The target was a WGR domain-containing protein from Pseudomonadota.

Target sequence: MVARARWETVQRWYEAELVRDLLGDWVLMRRWGSKTSRQHGELSHLVAGEAEGRQFIERINLVRLRRKPAYWRVY

Starting nanobody, numbered sequentially: EVQLVESGGGVVQPGGSLRLSCAASGFTLSDYAMYWYRQAAGIERELIAAIESGGYTYYVDSVKGRFTISRDNSENTMYLQMNSLRAEDTGLYYCARGLDAIDIGPFDDDVDSWGQGTLVTVSS

Structure prediction before any mutation:
């Protein structure tokens, strides 16, 4: 695990985690869900490197801040 | 004006296939996260598949391996290929546009625009 971030509202959560896997590939893992139900999902995909992965996390940050209600960043 | 028009619904036997289309106008489809939802009678609309601007896709467990979301950017059209259809897949299928280019986990307040829906009936 190289980088991670988490965003929340009162009722929802969203996480991103940048890792380098056993094959040496950079993987961005995204998970999301409800705090009040069992709804959740996840998606993993490759990124070209650490810089691209960190840029993707910052793009997610901008999207989370634009929600209504806005997410706040936990870490 | 943003418009989303679904087509391709119909009556099909269990185990059959259908391909749904969502023609978009008023915006470039590939600039946004796009979704398919379905609604069975008496049940809330549920997300079943999504595709982000970058091409990353998501499916709920009940449709994984059977349904494929795709798009044709030259036709500004999104598709849902539905294979191995079951009775529980019966419902009204909606395409939807997200607020942003990346946002694969939508909740109710994340959808910006809805189509009118196309009906899929799976019966013998």
């Amino acid at each position: 695990m190289v980088a991670r971030a988490r965003w929340e509202t009162v009722q929802r959560w969203y996480e991103a985690e940048l890792v380098r896997d056993l094959l040496g590939d950079w993987v961005l893992m995204r998970r999301w869900g409800s705090k009040t139900s069992r709804q959740h999902g996840e998606l993993s995909h490759l990124v070209a490197g650490e810089a691209e992965g960190r840029q993707f996390i910052e793009r997610i940050n901008l999207v989370r801040l634009r929600r209504k209600p806005a997410y706040w960043r936990v870490y | 004006e943003v418009q989303l028009v679904e087509s391709g619904g119909g009556v099909v036997q269990p185990g059959g296939s259908l391909r749904l289309s969502c023609a978009a106008s008023g915006f470039t489809l590939s600039d946004y996260a796009m979704y398919w939802y379905r609604q069975a009678a008496g049940i809330e609309r549920e997300l079943i598949a999504a595709i982000e601007s970058g091409g990353y896709t998501y499916y709920v467990d009940s449709v994984k391996g059977r349904f494929t979301i795709s798009r044709d950017n030259s036709e500004n059209t999104m598709y849902l290929q539905m294979n191995s259809l079951r009775a529980e897949d019966t419902g009204l299928y909606y395409c939807a546009r997200g607020l942003d280019a990346i946002d694969i986990g939508p909740f109710d307040d994340d959808v910006d625009s809805w189509g009118q829906g196309t009906l899929v009936t799976v019966s013998s």

All structures and effects on binding here were computed, not measured, and reflect how a structure prediction model judged the interface.

The first trial made the replacement Y56→S in the binder's CDR2 loop, where tyrosine lay against the target's H45 and F56. Once it was introduced, the predicted interaction weakened. The binder could no longer be placed reliably, perhaps because serine was too short to reach H45.

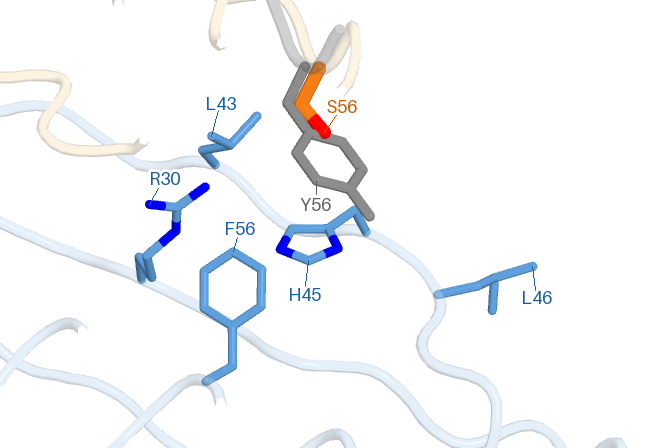
Y56→S near target H45 and F56, with the old side chain gray, the new one orange and target residues blue. The close-ups each come from a single predicted structure, whose polar contacts are dashed; the description keeps to bonds found in a majority of the models.

The second trial returned to the starting design for I102→F in CDR3. Isoleucine nestled against F56, R59, I60 and V63 on a target helix. Edited this way, the binder was predicted to bind less strongly. Phenylalanine kept only F56 and R59, suggesting that a flat ring fitted the helix less well than a compact, branched chain.

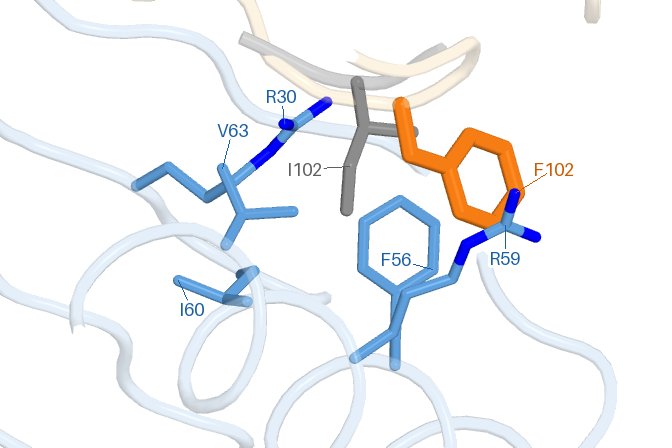
I102→F beside target F56, R59, I60 and V63.

Next came L99→R, at a CDR3 leucine resting on target R67. It left the nanobody a stronger predicted binder and was carried forward. The arginine only grazed R67, so the contacts did not explain the gain.

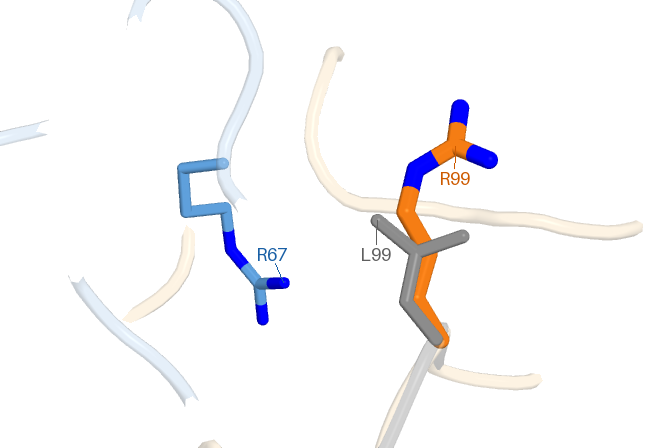
L99→R beside target R67.

The fourth trial combined Y56→H, I102→F, D103→S and F107→I. Besides the contacts at 56 and 102, binder D103 formed salt bridges with target R64 and R67, and F107 covered target R12, G33, S34 and Q39. With these replacements, the modelled interaction weakened sharply. H56 stayed on H45, but F102 lost steady contact, S103 lost both bridges and I107 shifted to target W32. Losing an acid beside the arginines probably hurt, though no single cause was isolated.

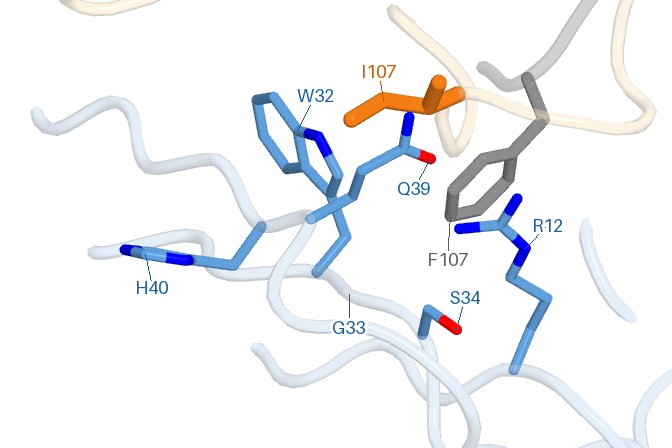
F107→I among target R12, W32, G33, S34 and Q39.

G105→T added a side chain where a CDR3 glycine brushed target W32. The edited binder was expected to bind about as strongly as the best design so far, and glycine stayed. Threonine settled against target Y14 and W32, showing that added contact need not improve a prediction.

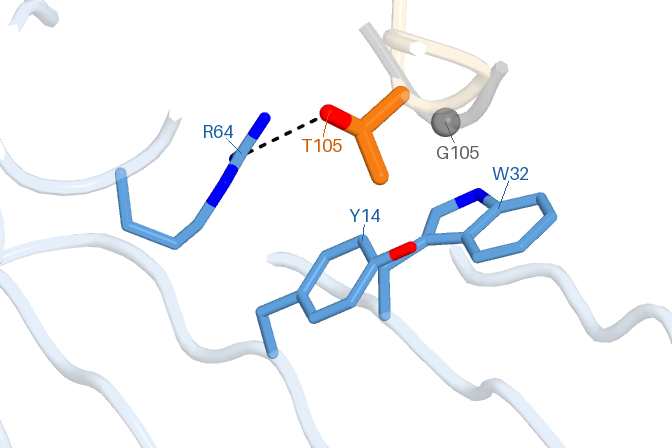
G105→T near target Y14 and W32.

The sixth trial brought together Y58→K, D100→F, I104→V and G105→I. Binder Y58 and I104 leaned on target W32, which G105 skimmed, while D100 paired with target R66 and R67. The set left a much weaker predicted binder, with no dependable placement on the target. Disturbing the nonpolar cover of W32 and removing an acid were both plausible causes.

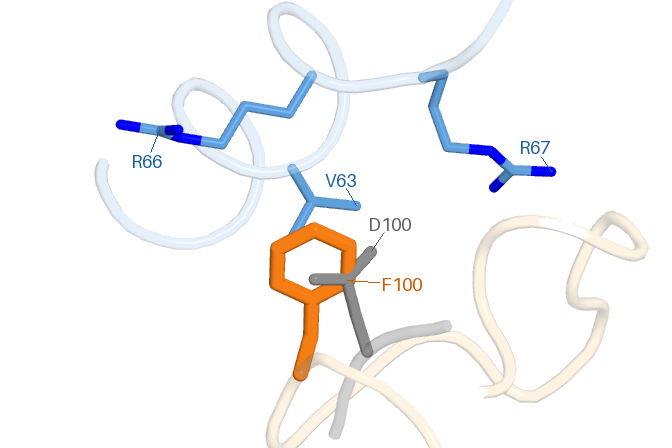
D100→F beside target V63, R66 and R67.

The seventh trial tested Y56→R, R99→G, D103→N and D110→N. Binder Y56 hydrogen-bonded to target H45, R99 grazed target R67, and both aspartates formed salt bridges with that arginine. Once these went in, predicted binding fell steeply, and the model found no convincing arrangement. Neutralizing two acids that faced an arginine-rich surface may have contributed.

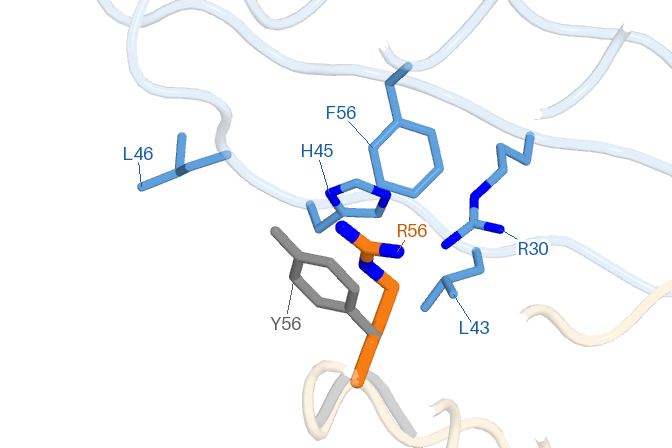
Y56→R near target H45 and F56, with the variant laid onto the earlier design's pose.

I102→D put a charge where isoleucine met the target helix and made a backbone hydrogen bond to target R30. So edited, the binder was predicted to hold less tightly. Aspartate formed a salt bridge with target R59, which apparently could not repay the lost nonpolar packing.

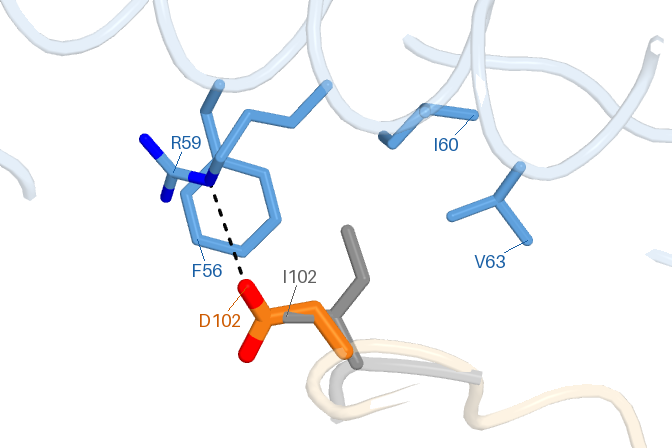
I102→D beside target F56, R59, I60 and V63.

The ninth trial, D110→Y, exchanged a CDR3 acid that paired with target R67. It made the nanobody a stronger predicted binder and the best design so far. Tyrosine still lay along R67 and hydrogen-bonded to target R64 and Y71, so its longer reach may have outweighed the lost charge. Nearby, binder P106 took over from F107 against target Q39.

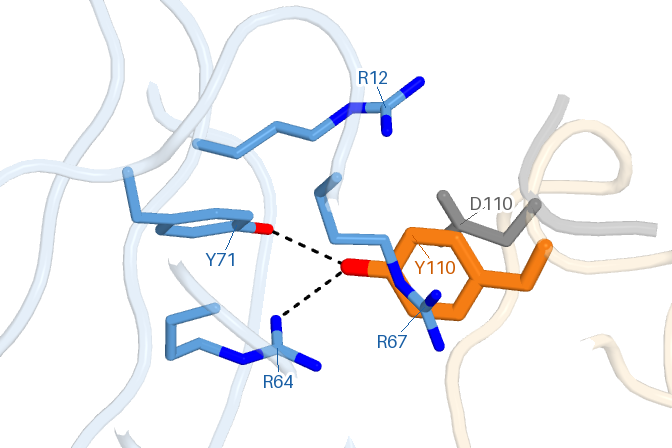
D110→Y among target R64, R67 and Y71.

I104→F enlarged a CDR3 side chain that sat on target W32. With it in place, the computed interaction weakened. Phenylalanine touched target R30, W32 and L43, but binder Y58 lost target E42, and binder R99 came close to the similarly charged target R67. The extra bulk may have nudged the interface out of register.

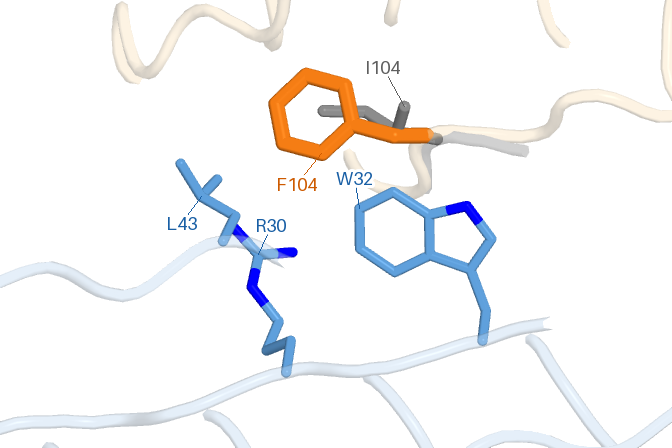
I104→F beside target R30, W32 and L43.

The eleventh trial combined S30→G, G105→P, D109→E and Y110→D. Binder S30, in CDR1, had no lasting contact, G105 skimmed target W32, D109 paired with target R12, and Y110 bonded to target R64 and Y71. This version was predicted to bind less strongly. P105 met W32 as I104 left it, E109 lost the R12 bridge, and D110 traded the hydrogen bonds for its former salt bridge. Any of these shifts could have mattered.

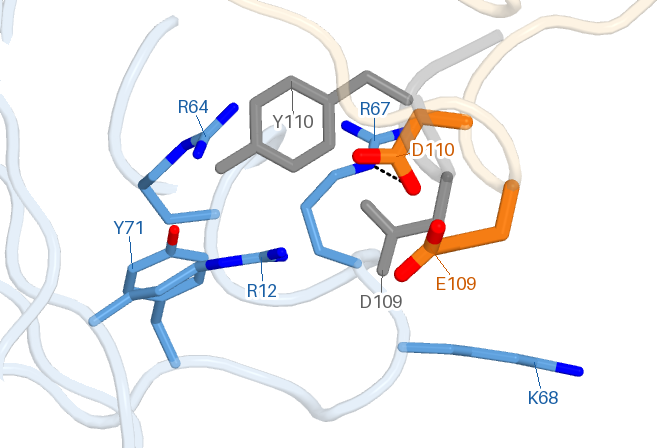
Y110→D and D109→E near target R12, R64, R67, K68 and Y71.

Y56→N revisited the CDR2 tyrosine, which by then rested only on target H45. It left a roughly equal predicted binder and was not adopted. Asparagine both touched and hydrogen-bonded to H45, suggesting that this contact did not require an aromatic ring.

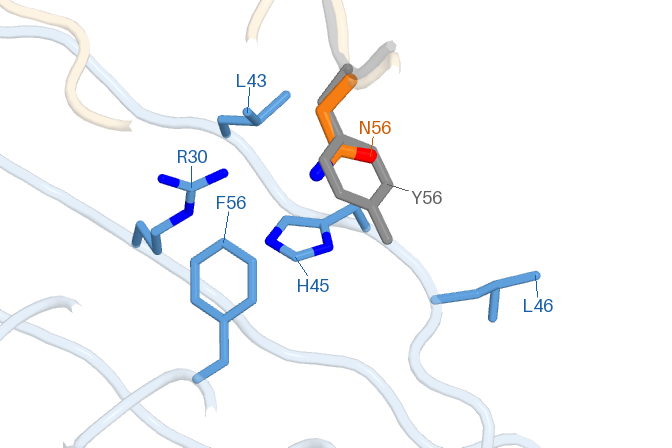
Y56→N near target H45 and F56.

The thirteenth trial joined Y56→N with P106→Q, D108→E and Y110→D. Binder Y56 touched target H45, P106 touched Q39, D108 had no regular partner, and Y110 held R64 and Y71. Once these were introduced, the predicted interaction strengthened, and all four were carried forward. N56 kept H45, E108 remained unengaged and D110 paired with target R67. Q106 lay against target W32 and hydrogen-bonded to it, a plausible source of the gain, though it was never tested alone.

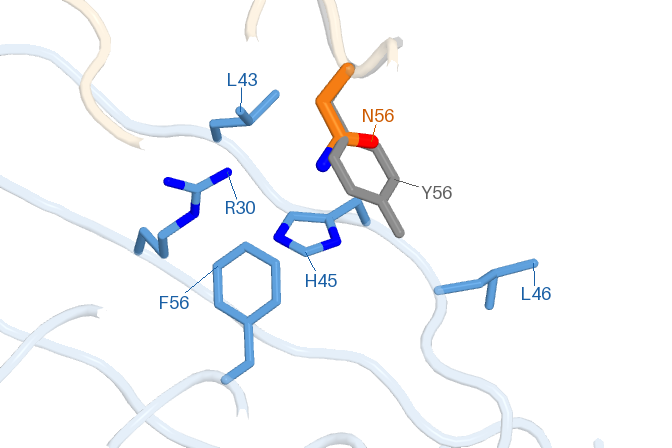
Y56→N with target R30, L43, H45 and F56.

Next were S30→G, N56→L, T57→L and I104→Y. Binder S30 had no stable contact, N56 met target H45, T57 brushed target L43, and I104 sat against W32 and L43. With these replacements, the binder was expected to bind far less strongly. The first three positions kept similar contacts, but Y104 left W32 and L43 and only grazed target Y14 and R30. Binder D100 also lost its bridge to R67. An oversized residue at 104 was a likely but unproven culprit.

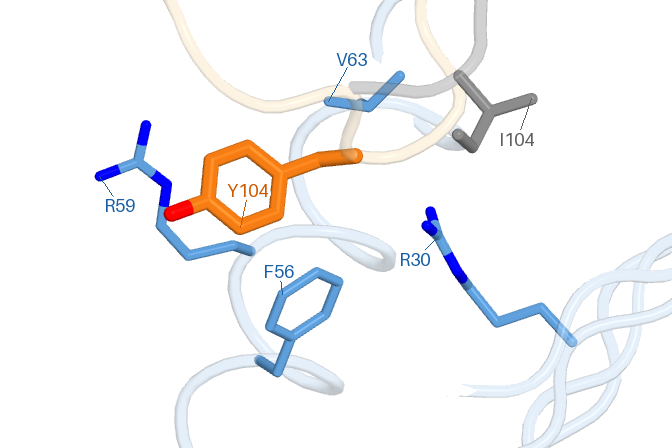
I104→Y near target R30, F56, R59 and V63, with the old binder laid onto the new pose.

A101→G removed a CDR3 methyl group from a residue that scarcely reached target R59. It left a much weaker predicted binder. Glycine made no consistent contact, and binder I104 slipped off target L43. Because glycine frees the backbone, alanine may have mattered for holding the loop's shape.

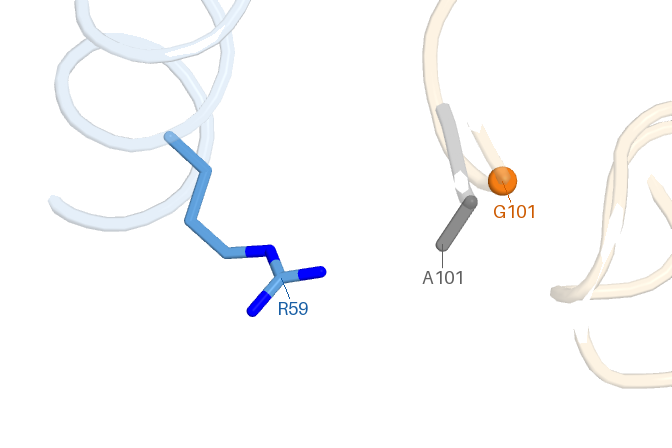
A101→G beside target R59.

Y58→V shortened a CDR2 residue that leaned on target W32. Once it was made, the modelled interaction weakened greatly. Valine made only glancing contact with target W32 and E42, and was probably too short to replace the aromatic packing.

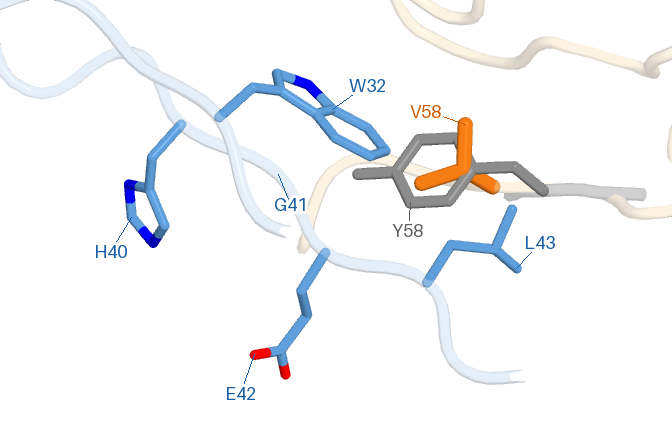
Y58→V near target W32, G41 and E42.

I102→W placed a large ring system where isoleucine touched target F56 and R59. The resulting binder was predicted to bind much less strongly. Tryptophan kept only R59, and binder Q106 lost its packing against W32. As with phenylalanine, the site seemed to accommodate aromatic bulk poorly.

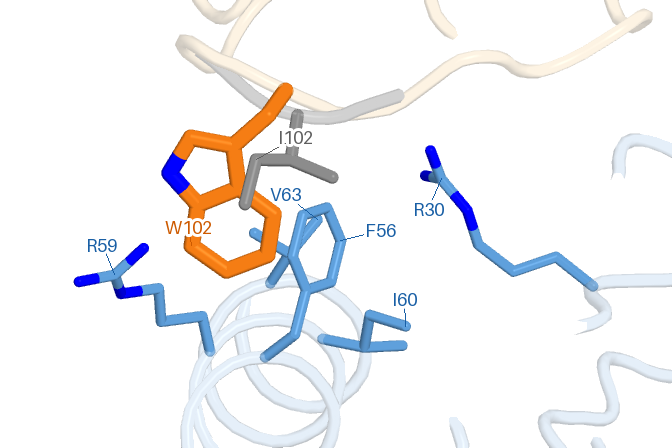
I102→W beside target F56, R59, I60 and V63.

The best design overall came from the thirteenth trial. It differed from the start by Y56→N, L99→R, P106→Q and D108→E, and had a confidently modelled interface with far better predicted binding.

Final sequence: EVQLVESGGGVVQPGGSLRLSCAASGFTLSDYAMYWYRQAAGIERELIAAIESGGNTYYVDSVKGRFTISRDNSENTMYLQMNSLRAEDTGLYYCARGRDAIDIGQFEDDVDSWGQGTLVTVSS

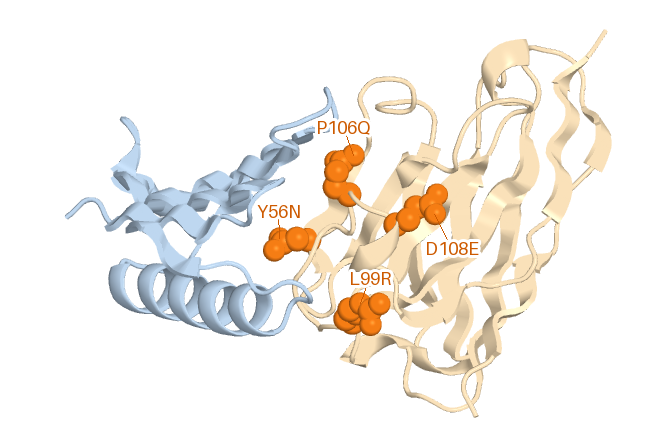
The final complex, with the target pale blue, the binder pale orange and the changed side chains as orange spheres.

The predictions favored a binder that met this target's arginines with acids: E52 against target R30, D100 against R66 and R67, D103 against R64 and R67, and D109 against R12. Binder position 110 accepted aspartate or tyrosine, with tyrosine ahead in the only isolated comparison. Nonpolar contact came from I102 on the target helix, Y58 and I104 on target W32, and F107 over target R12, G33 and S34. Tyrosine or asparagine served at binder position 56, arginine beat leucine at 99, and glutamine at 106 belonged to the best combination.

The predictions disfavored aromatic rings at binder positions 102 and 104, aspartate at 102, serine at 56, valine at 58 and glycine at 101. Combinations that removed the acid at 100 or 103 also fared poorly.